# A nanobody against a Propionibacteriales acyl-CoA thioesterase

The surface we are looking at is a helix bearing both acidic and nonpolar side chains, flanked by strands and a long loop. It belongs to an acyl-CoA thioesterase from Propionibacteriales, and a nanobody covers it with its three CDR loops and some framework. Every structure and binding effect here is a model's prediction, not an experimental finding.

The target: MTAAHSYELRVRWSDVDAYGHVNNVMYFEYFQEARIAFLADLSDTGDTMSRSNAFVLARLVVDYRRPIRFRSHPYEIRTRPTRLGRSSFDLRASIHDGEELLASSTAVLVGYDGAEQRTRQLDGAERDGIAARLQV

The starting nanobody: QVQLVESGGGLVQAGGSLRLSCAASGSVFRFYLMGWYRQAPGKQREVVATSTRGGYDYYADSVKGRFTISRDNDKNTVDLQMNNLKPEDTADYYCRAITLSFGALIMSYWGQGTQVTVSS

Predicted complex (target, then binder):
Amino acid sequence: MTAAHSYELRVRWSDVDAYGHVNNVMYFEYFQEARIAFLADLSDTGDTMSRSNAFVLARLVVDYRRPIRFRSHPYEIRTRPTRLGRSSFDLRASIHDGEELLASSTAVLVGYDGAEQRTRQLDGAERDGIAARLQV
Amino acid sequence: QVQLVESGGGLVQAGGSLRLSCAASGSVFRFYLMGWYRQAPGKQREVVATSTRGGYDYYADSVKGRFTISRDNDKNTVDLQMNNLKPEDTADYYCRAITLSFGALIMSYWGQGTQVTVSS
Repeated sequence: MTAAHSYELRVRWSDVDAYGHVNNVMYFEYFQEARIAFLADLSDTGDTMSRSNAFVLARLVVDYRRPIRFRSHPYEIRTRPTRLGRSSFDLRASIHDGEELLASSTAVLVGYDGAEQRTRQLDGAERDGIAARLQV
Repeated sequence: QVQLVESGGGLVQAGGSLRLSCAASGSVFRFYLMGWYRQAPGKQREVVATSTRGGYDYYADSVKGRFTISRDNDKNTVDLQMNNLKPEDTADYYCRAITLSFGALIMSYWGQGTQVTVSS
């Protein structure tokens, strides 16, 4: 079993509302930060670094379980791929306080060719990196 | 059009220090990740350090404790302070930035690179 990507989420005081809860729109920002960090880790091992490769977020679904509150120590966002297709893949991410699940998301990412401005197939290094991390 | 320009490379003796700087030009006001990668002759490019907009920094094991990444979101710059340099740190160093357009399009940009040579 491959370990999930782990991102340290630090909640800022400005993220919370008058009730001490993180605003639901901020959850998208948190998942976005973790997703971009995951994508950066994919490209740190080989020739994917020699190309300008883009991705498009085609779908994002967020499930809210428990409130996130401001505090001094971080939460954890775990991210793992759950599907690998020809030109797309799915990511599942979850926000944790230790073993307690606070929120989760499912994202669909599509390979995009920035120069040709169209959908592209995932390249070999991307496919290998995602496959090695795929939850089975 | 985003351009990343690296500076600060050069020749330094082992044990010395260098500070690399990368400045983004163009109309991009916000990057989610900026970082430094390196490629030694005959080797694959590897991550050195990255910094997210939220303040999460990552370092490769080979540079932890010796290198420090810092970014200035207002100036769209990312710097790499390299201390206690070793000959194995010799490489071309590349700046990278990742942005999000229209809330969904994730684009990666690379600089042209700056050479660091650490002599024994």

Numbering is sequential along each chain, with no antibody scheme, and residues are the nanobody's unless I call them the target's. Initially, CDR1 rests on the helix, CDR2 reaches target Y7 and E29, and CDR3 pairs its backbone with target F55 and L57. Each round is made on, and compared with, the running best.

## CDR3 beside target Y112

Round 1 is Y56M + L105K, and it is inferior by the score. Y56 had rested against target Y7 and E8, and L105 against target Y112. Lysine may suit that aromatic neighbour less well, but the edited nanobody cannot be placed reliably.

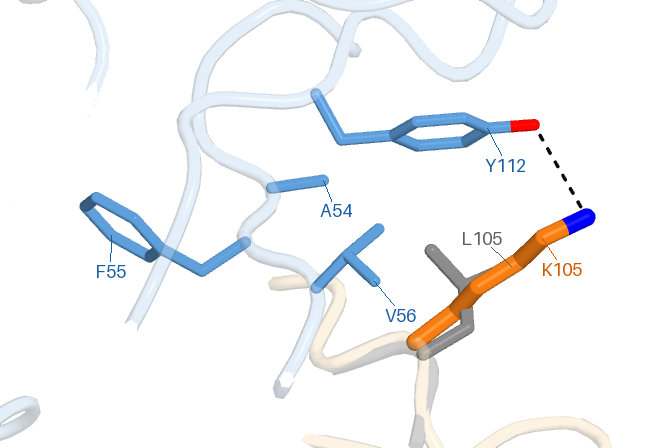
L105K is shown near target V56 and Y112, with the old side chain gray, the new one orange and target residues blue. The close-ups each come from a single predicted structure, whose polar contacts are dashed; the text counts only contacts that most of the models share.

Round 2, L105R + I106L, has a strongly negative predicted effect. I106 had packed against target L39 and F55, with a backbone hydrogen bond to the latter. Added charge or altered branching could disturb this stretch; without a dependable pose, we cannot tell which.

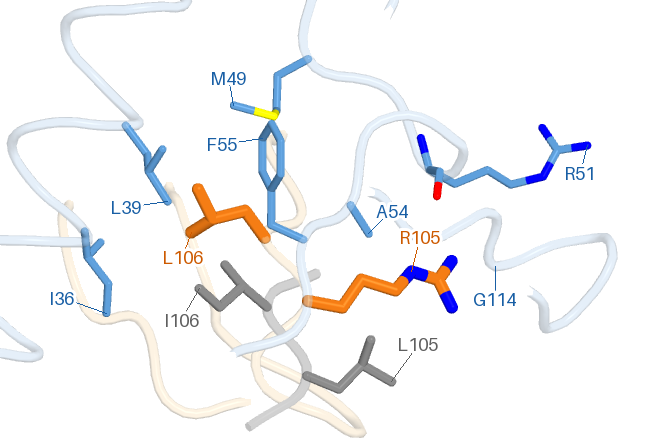
L105R + I106L appears among target I36, L39, A54 and F55.

In round 3, L33I + L105N is far inferior by the score. The leucines had touched target A40 and Y112, respectively, and the new contacts are uncertain. Every pair so far puts a polar residue at 105, suggesting a nonpolar preference, though none isolates it. We keep the starting design.

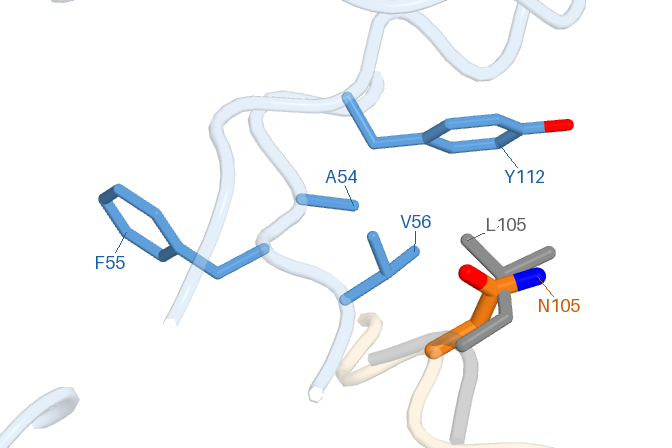
L105N is drawn beside target F55, V56 and Y112.

## CDR2 and CDR3 around the helix

Round 4 brings G54N + Y56G, and the predicted effect is positive. Where glycine only grazed the target, N54 hydrogen-bonds to target E29 and lies against target E33. An amide can donate to a carboxylate, which may offset the lost packing at 56. The pose also moves: M107 meets target A54, while R53 loses its salt bridge to target E29. This becomes the running best.

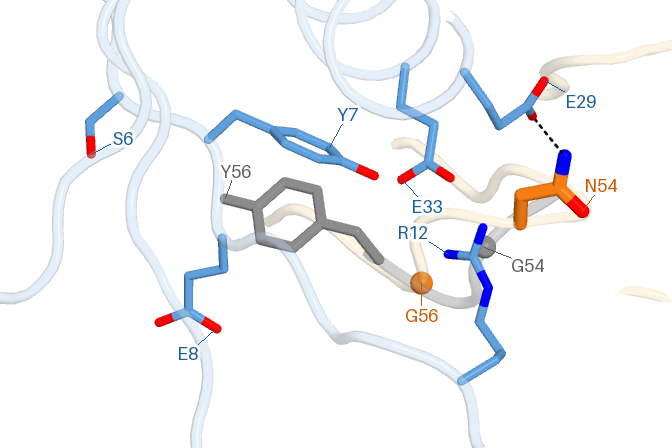
G54N + Y56G is shown with target Y7, E8, E29 and E33.

For round 5, L100R + S108G, the predicted effect is strongly negative. R100 preserves the contact with target Q32 and adds a salt bridge to target E29. However, position 108 loses its faint touch on target N53, and framework Y37 loses a hydrogen bond to target A40's backbone. Perhaps desolvating arginine, or loosening the chain with glycine, costs more than the bridge returns.

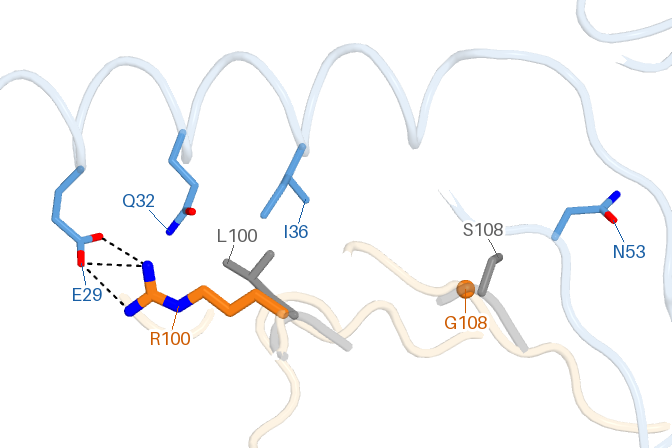
L100R + S108G appears with target E29, Q32 and N53.

G55L + R96L, in round 6, is inferior by the score. L55 reaches target Y7 and E33, where glycine had no lasting contact, and L96 settles against target A40, which arginine only brushed. These gains do not explain the result.

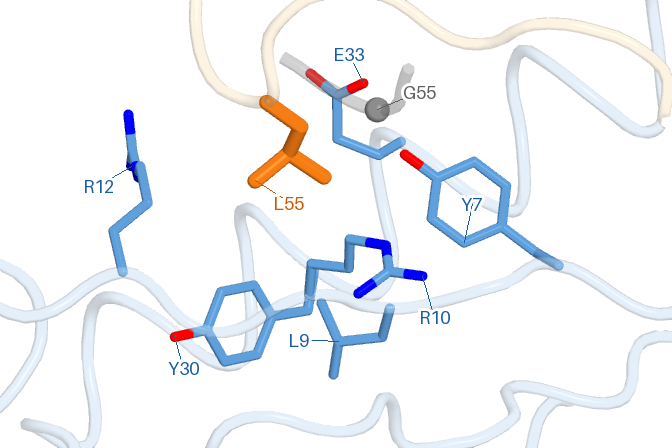
G55L is drawn near target Y7, Y30 and E33.

Round 7, T52G + A104S, is superior by the score, so both edits carry forward. Position 52 has no stable contact before or after, and S104 retains alanine's backbone hydrogen bond to target L57. The contacts offer no clear reason for the improvement.

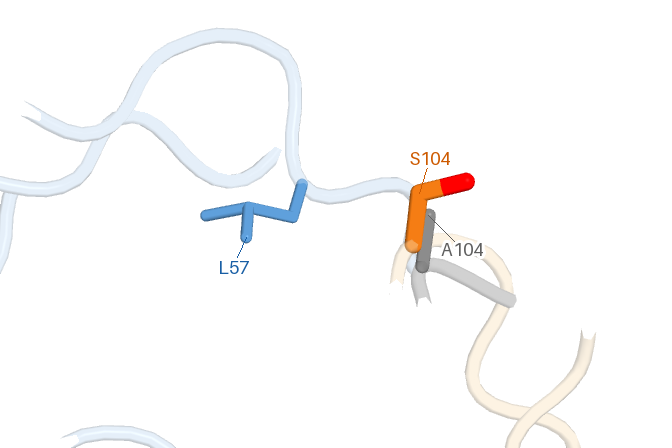
A104S is shown beside target L57.

With N54Q + I106W in round 8, the predicted effect is negative. Q54 trades hydrogen bonds to target E29 and E33 for backbone bonds to target Y7 and R10. W106 touches more surface than isoleucine but loses the backbone pairing with target F55, and in the shifted pose L33 loses its helix contacts. The larger side chains may be displacing the nanobody.

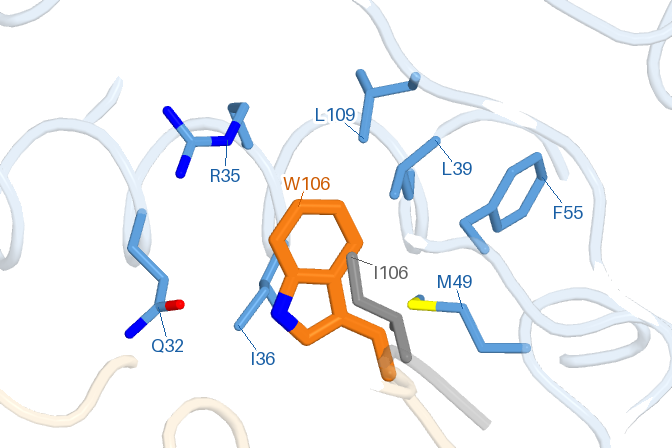
I106W appears among target I36, L39, M49, F55 and L109.

Round 9 tries I98V + L105Q, which is far inferior by the score. No trustworthy pose emerges. Valine shortens a side chain that had covered target I36 and A40, while glutamine again makes the partner of target Y112 polar. Either could weaken nonpolar packing.

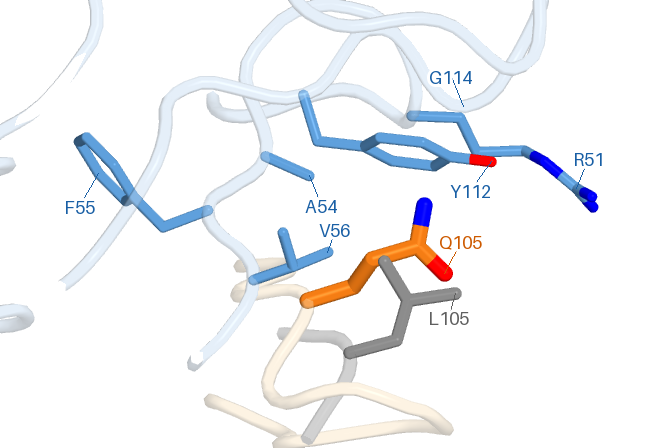
L105Q is drawn with target A54, V56 and Y112.

Y32S + R96D follows in round 10, with a strongly negative predicted effect. Serine removes the CDR1 ring that lay on target I36. Aspartate reverses the charge of a residue that had skimmed target L39 and A40, possibly a poor match for this acidic surface. The new placement is too uncertain to check either idea.

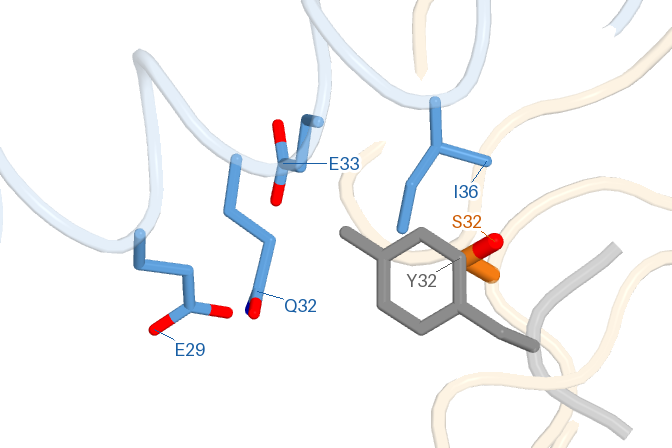
Y32S is shown near target E29, Q32, E33 and I36.

Round 11 is R53K + N54Y, and it is superior by the score. K53, like arginine, stays at the margin. Y54 keeps a hydrogen bond to target E29 and packs against target R12, E29 and E33. A broad ring with a hydrogen-bond donor plausibly suits this patch, although the edits are not tested separately. Both join the running best.

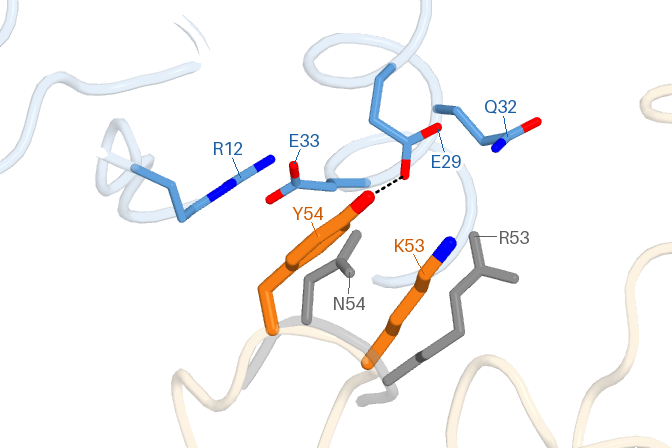
R53K + N54Y appears with target R12, E29, Q32 and E33.

## The helix, the strands and the long loop

In round 12, K53R + L105V has a negative predicted effect. R53 loses lysine's light contact with target E29. V105 still meets target Y112, but neighbouring I106 stops packing against target F55, which may account for the decline.

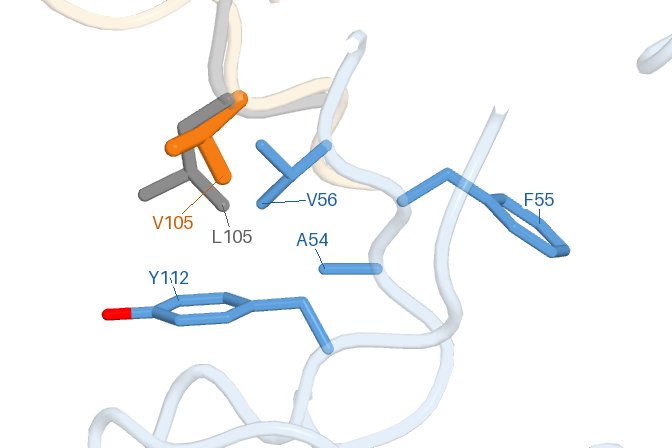
L105V is drawn beside target F55, V56 and Y112.

Round 13, L33I + L105V, is superior by the score and becomes the running best. Position 33 keeps target I36 and exchanges target A40 for target E33 and A37, while V105 stays on target Y112. The nanobody shifts, giving up the bond from S104 to target L57, and its framework engages the long loop: Y37 lies against target T45 and G46, and R45 hydrogen-bonds to target T45's backbone. Notice that both edits appeared earlier in inferior pairs, so their value seems to depend on what accompanies them.

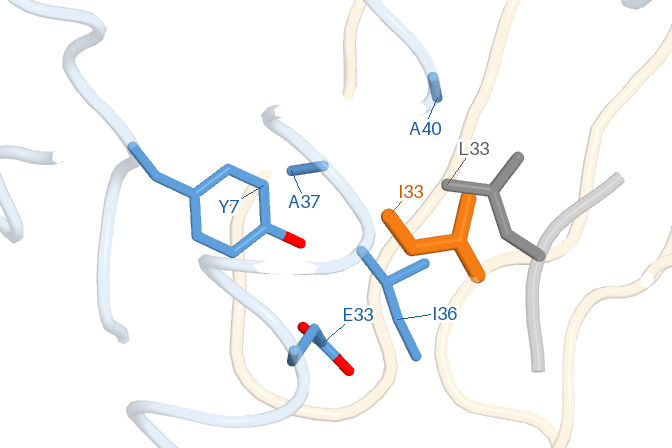
L33I is shown with target E33, I36, A37 and A40.

I33F + S108P, in round 14, is far inferior by the score. F33 contacts target A40 in place of isoleucine's partners. S108 had hydrogen-bonded to target M49's backbone; proline, with neither a hydroxyl nor an amide hydrogen, instead rests on target N53 and A54. R45 also loses a salt bridge to target D47. Either edit may be unseating the nanobody from the loop.

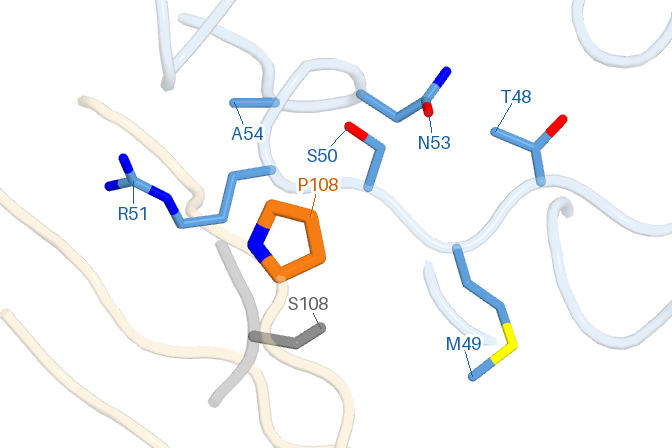
S108P appears near target M49, N53 and A54.

Round 15 makes Y54R + S108A, and the predicted effect is strongly negative. R54 forms salt bridges with target D15 and E33, but it sacrifices tyrosine's packing against target M26 and Y30 and brings a like charge close to target R12. A108 keeps the backbone pairing with target M49 but lacks serine's additional hydrogen bond. Repulsion and lost contacts may together outweigh the new bridges.

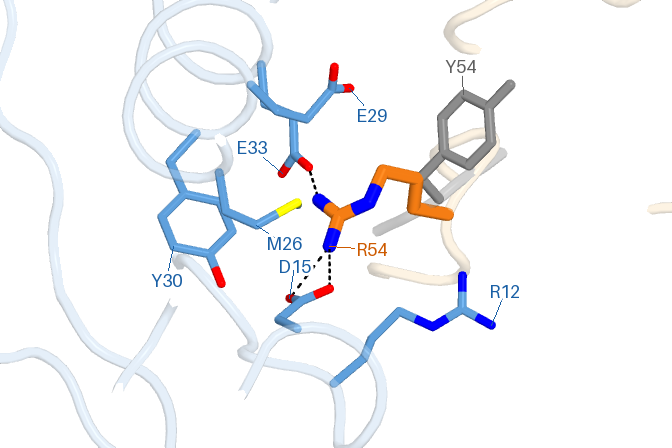
Y54R is drawn with target R12, D15, E29 and E33, with the old binder laid onto the new pose.

Round 16, F31V + K53R, is about level by the score, so the running best stands. Neither residue at 31 holds a target contact. R53 keeps lysine's backbone hydrogen bond to target E33 while approaching target R12, a possible repulsion that a new salt bridge from R30 to target E29 might balance.

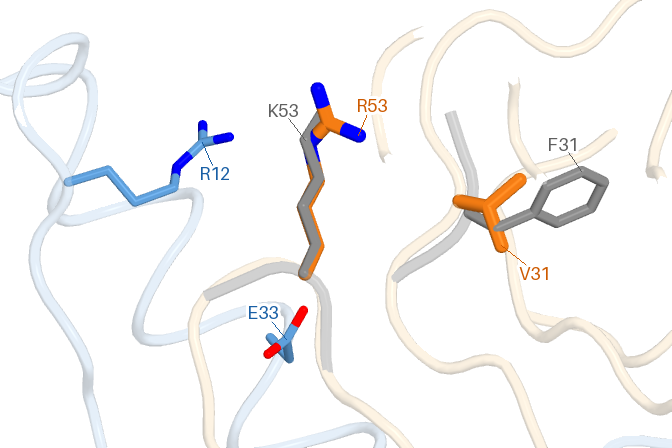
F31V + K53R is shown with target R12 and E33.

## The whole interface

The best design overall comes from round 13 and is far superior to the start by the score, with a confidently predicted interface. It carries L33I + T52G + R53K + G54Y + Y56G + A104S + L105V.

Its sequence: QVQLVESGGGLVQAGGSLRLSCAASGSVFRFYIMGWYRQAPGKQREVVATSGKYGGDYYADSVKGRFTISRDNDKNTVDLQMNNLKPEDTADYYCRAITLSFGSVIMSYWGQGTQVTVSS

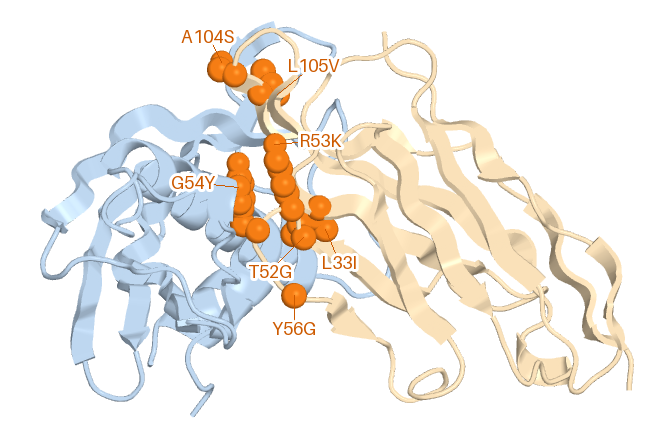
The final complex shows the target in pale blue and the binder in pale orange, with side chains that differ from the start as orange spheres.

So what does this target want? Bearing in mind that the edits all come in pairs, the predictions favor nonpolar cover for target I36, supplied by Y32, I33, I98 and I106. At 54, they favor tyrosine, which packs broadly while hydrogen-bonding to target E29. In CDR3, they favor leucine or valine at 105 against target Y112, isoleucine at 106 paired with target F55, and serine at 108 bonded to target M49. Framework Y37, R45 and V47, together with R96, hold the long loop.

The predictions disfavor designs with polar or charged residues at 105, bulky rings at 33 or 106, or replacements for Y32, R96 and S108. And they give us no reason to chase salt bridges with arginine at 54 or 100: the bridges form in the models, yet both designs fall far behind.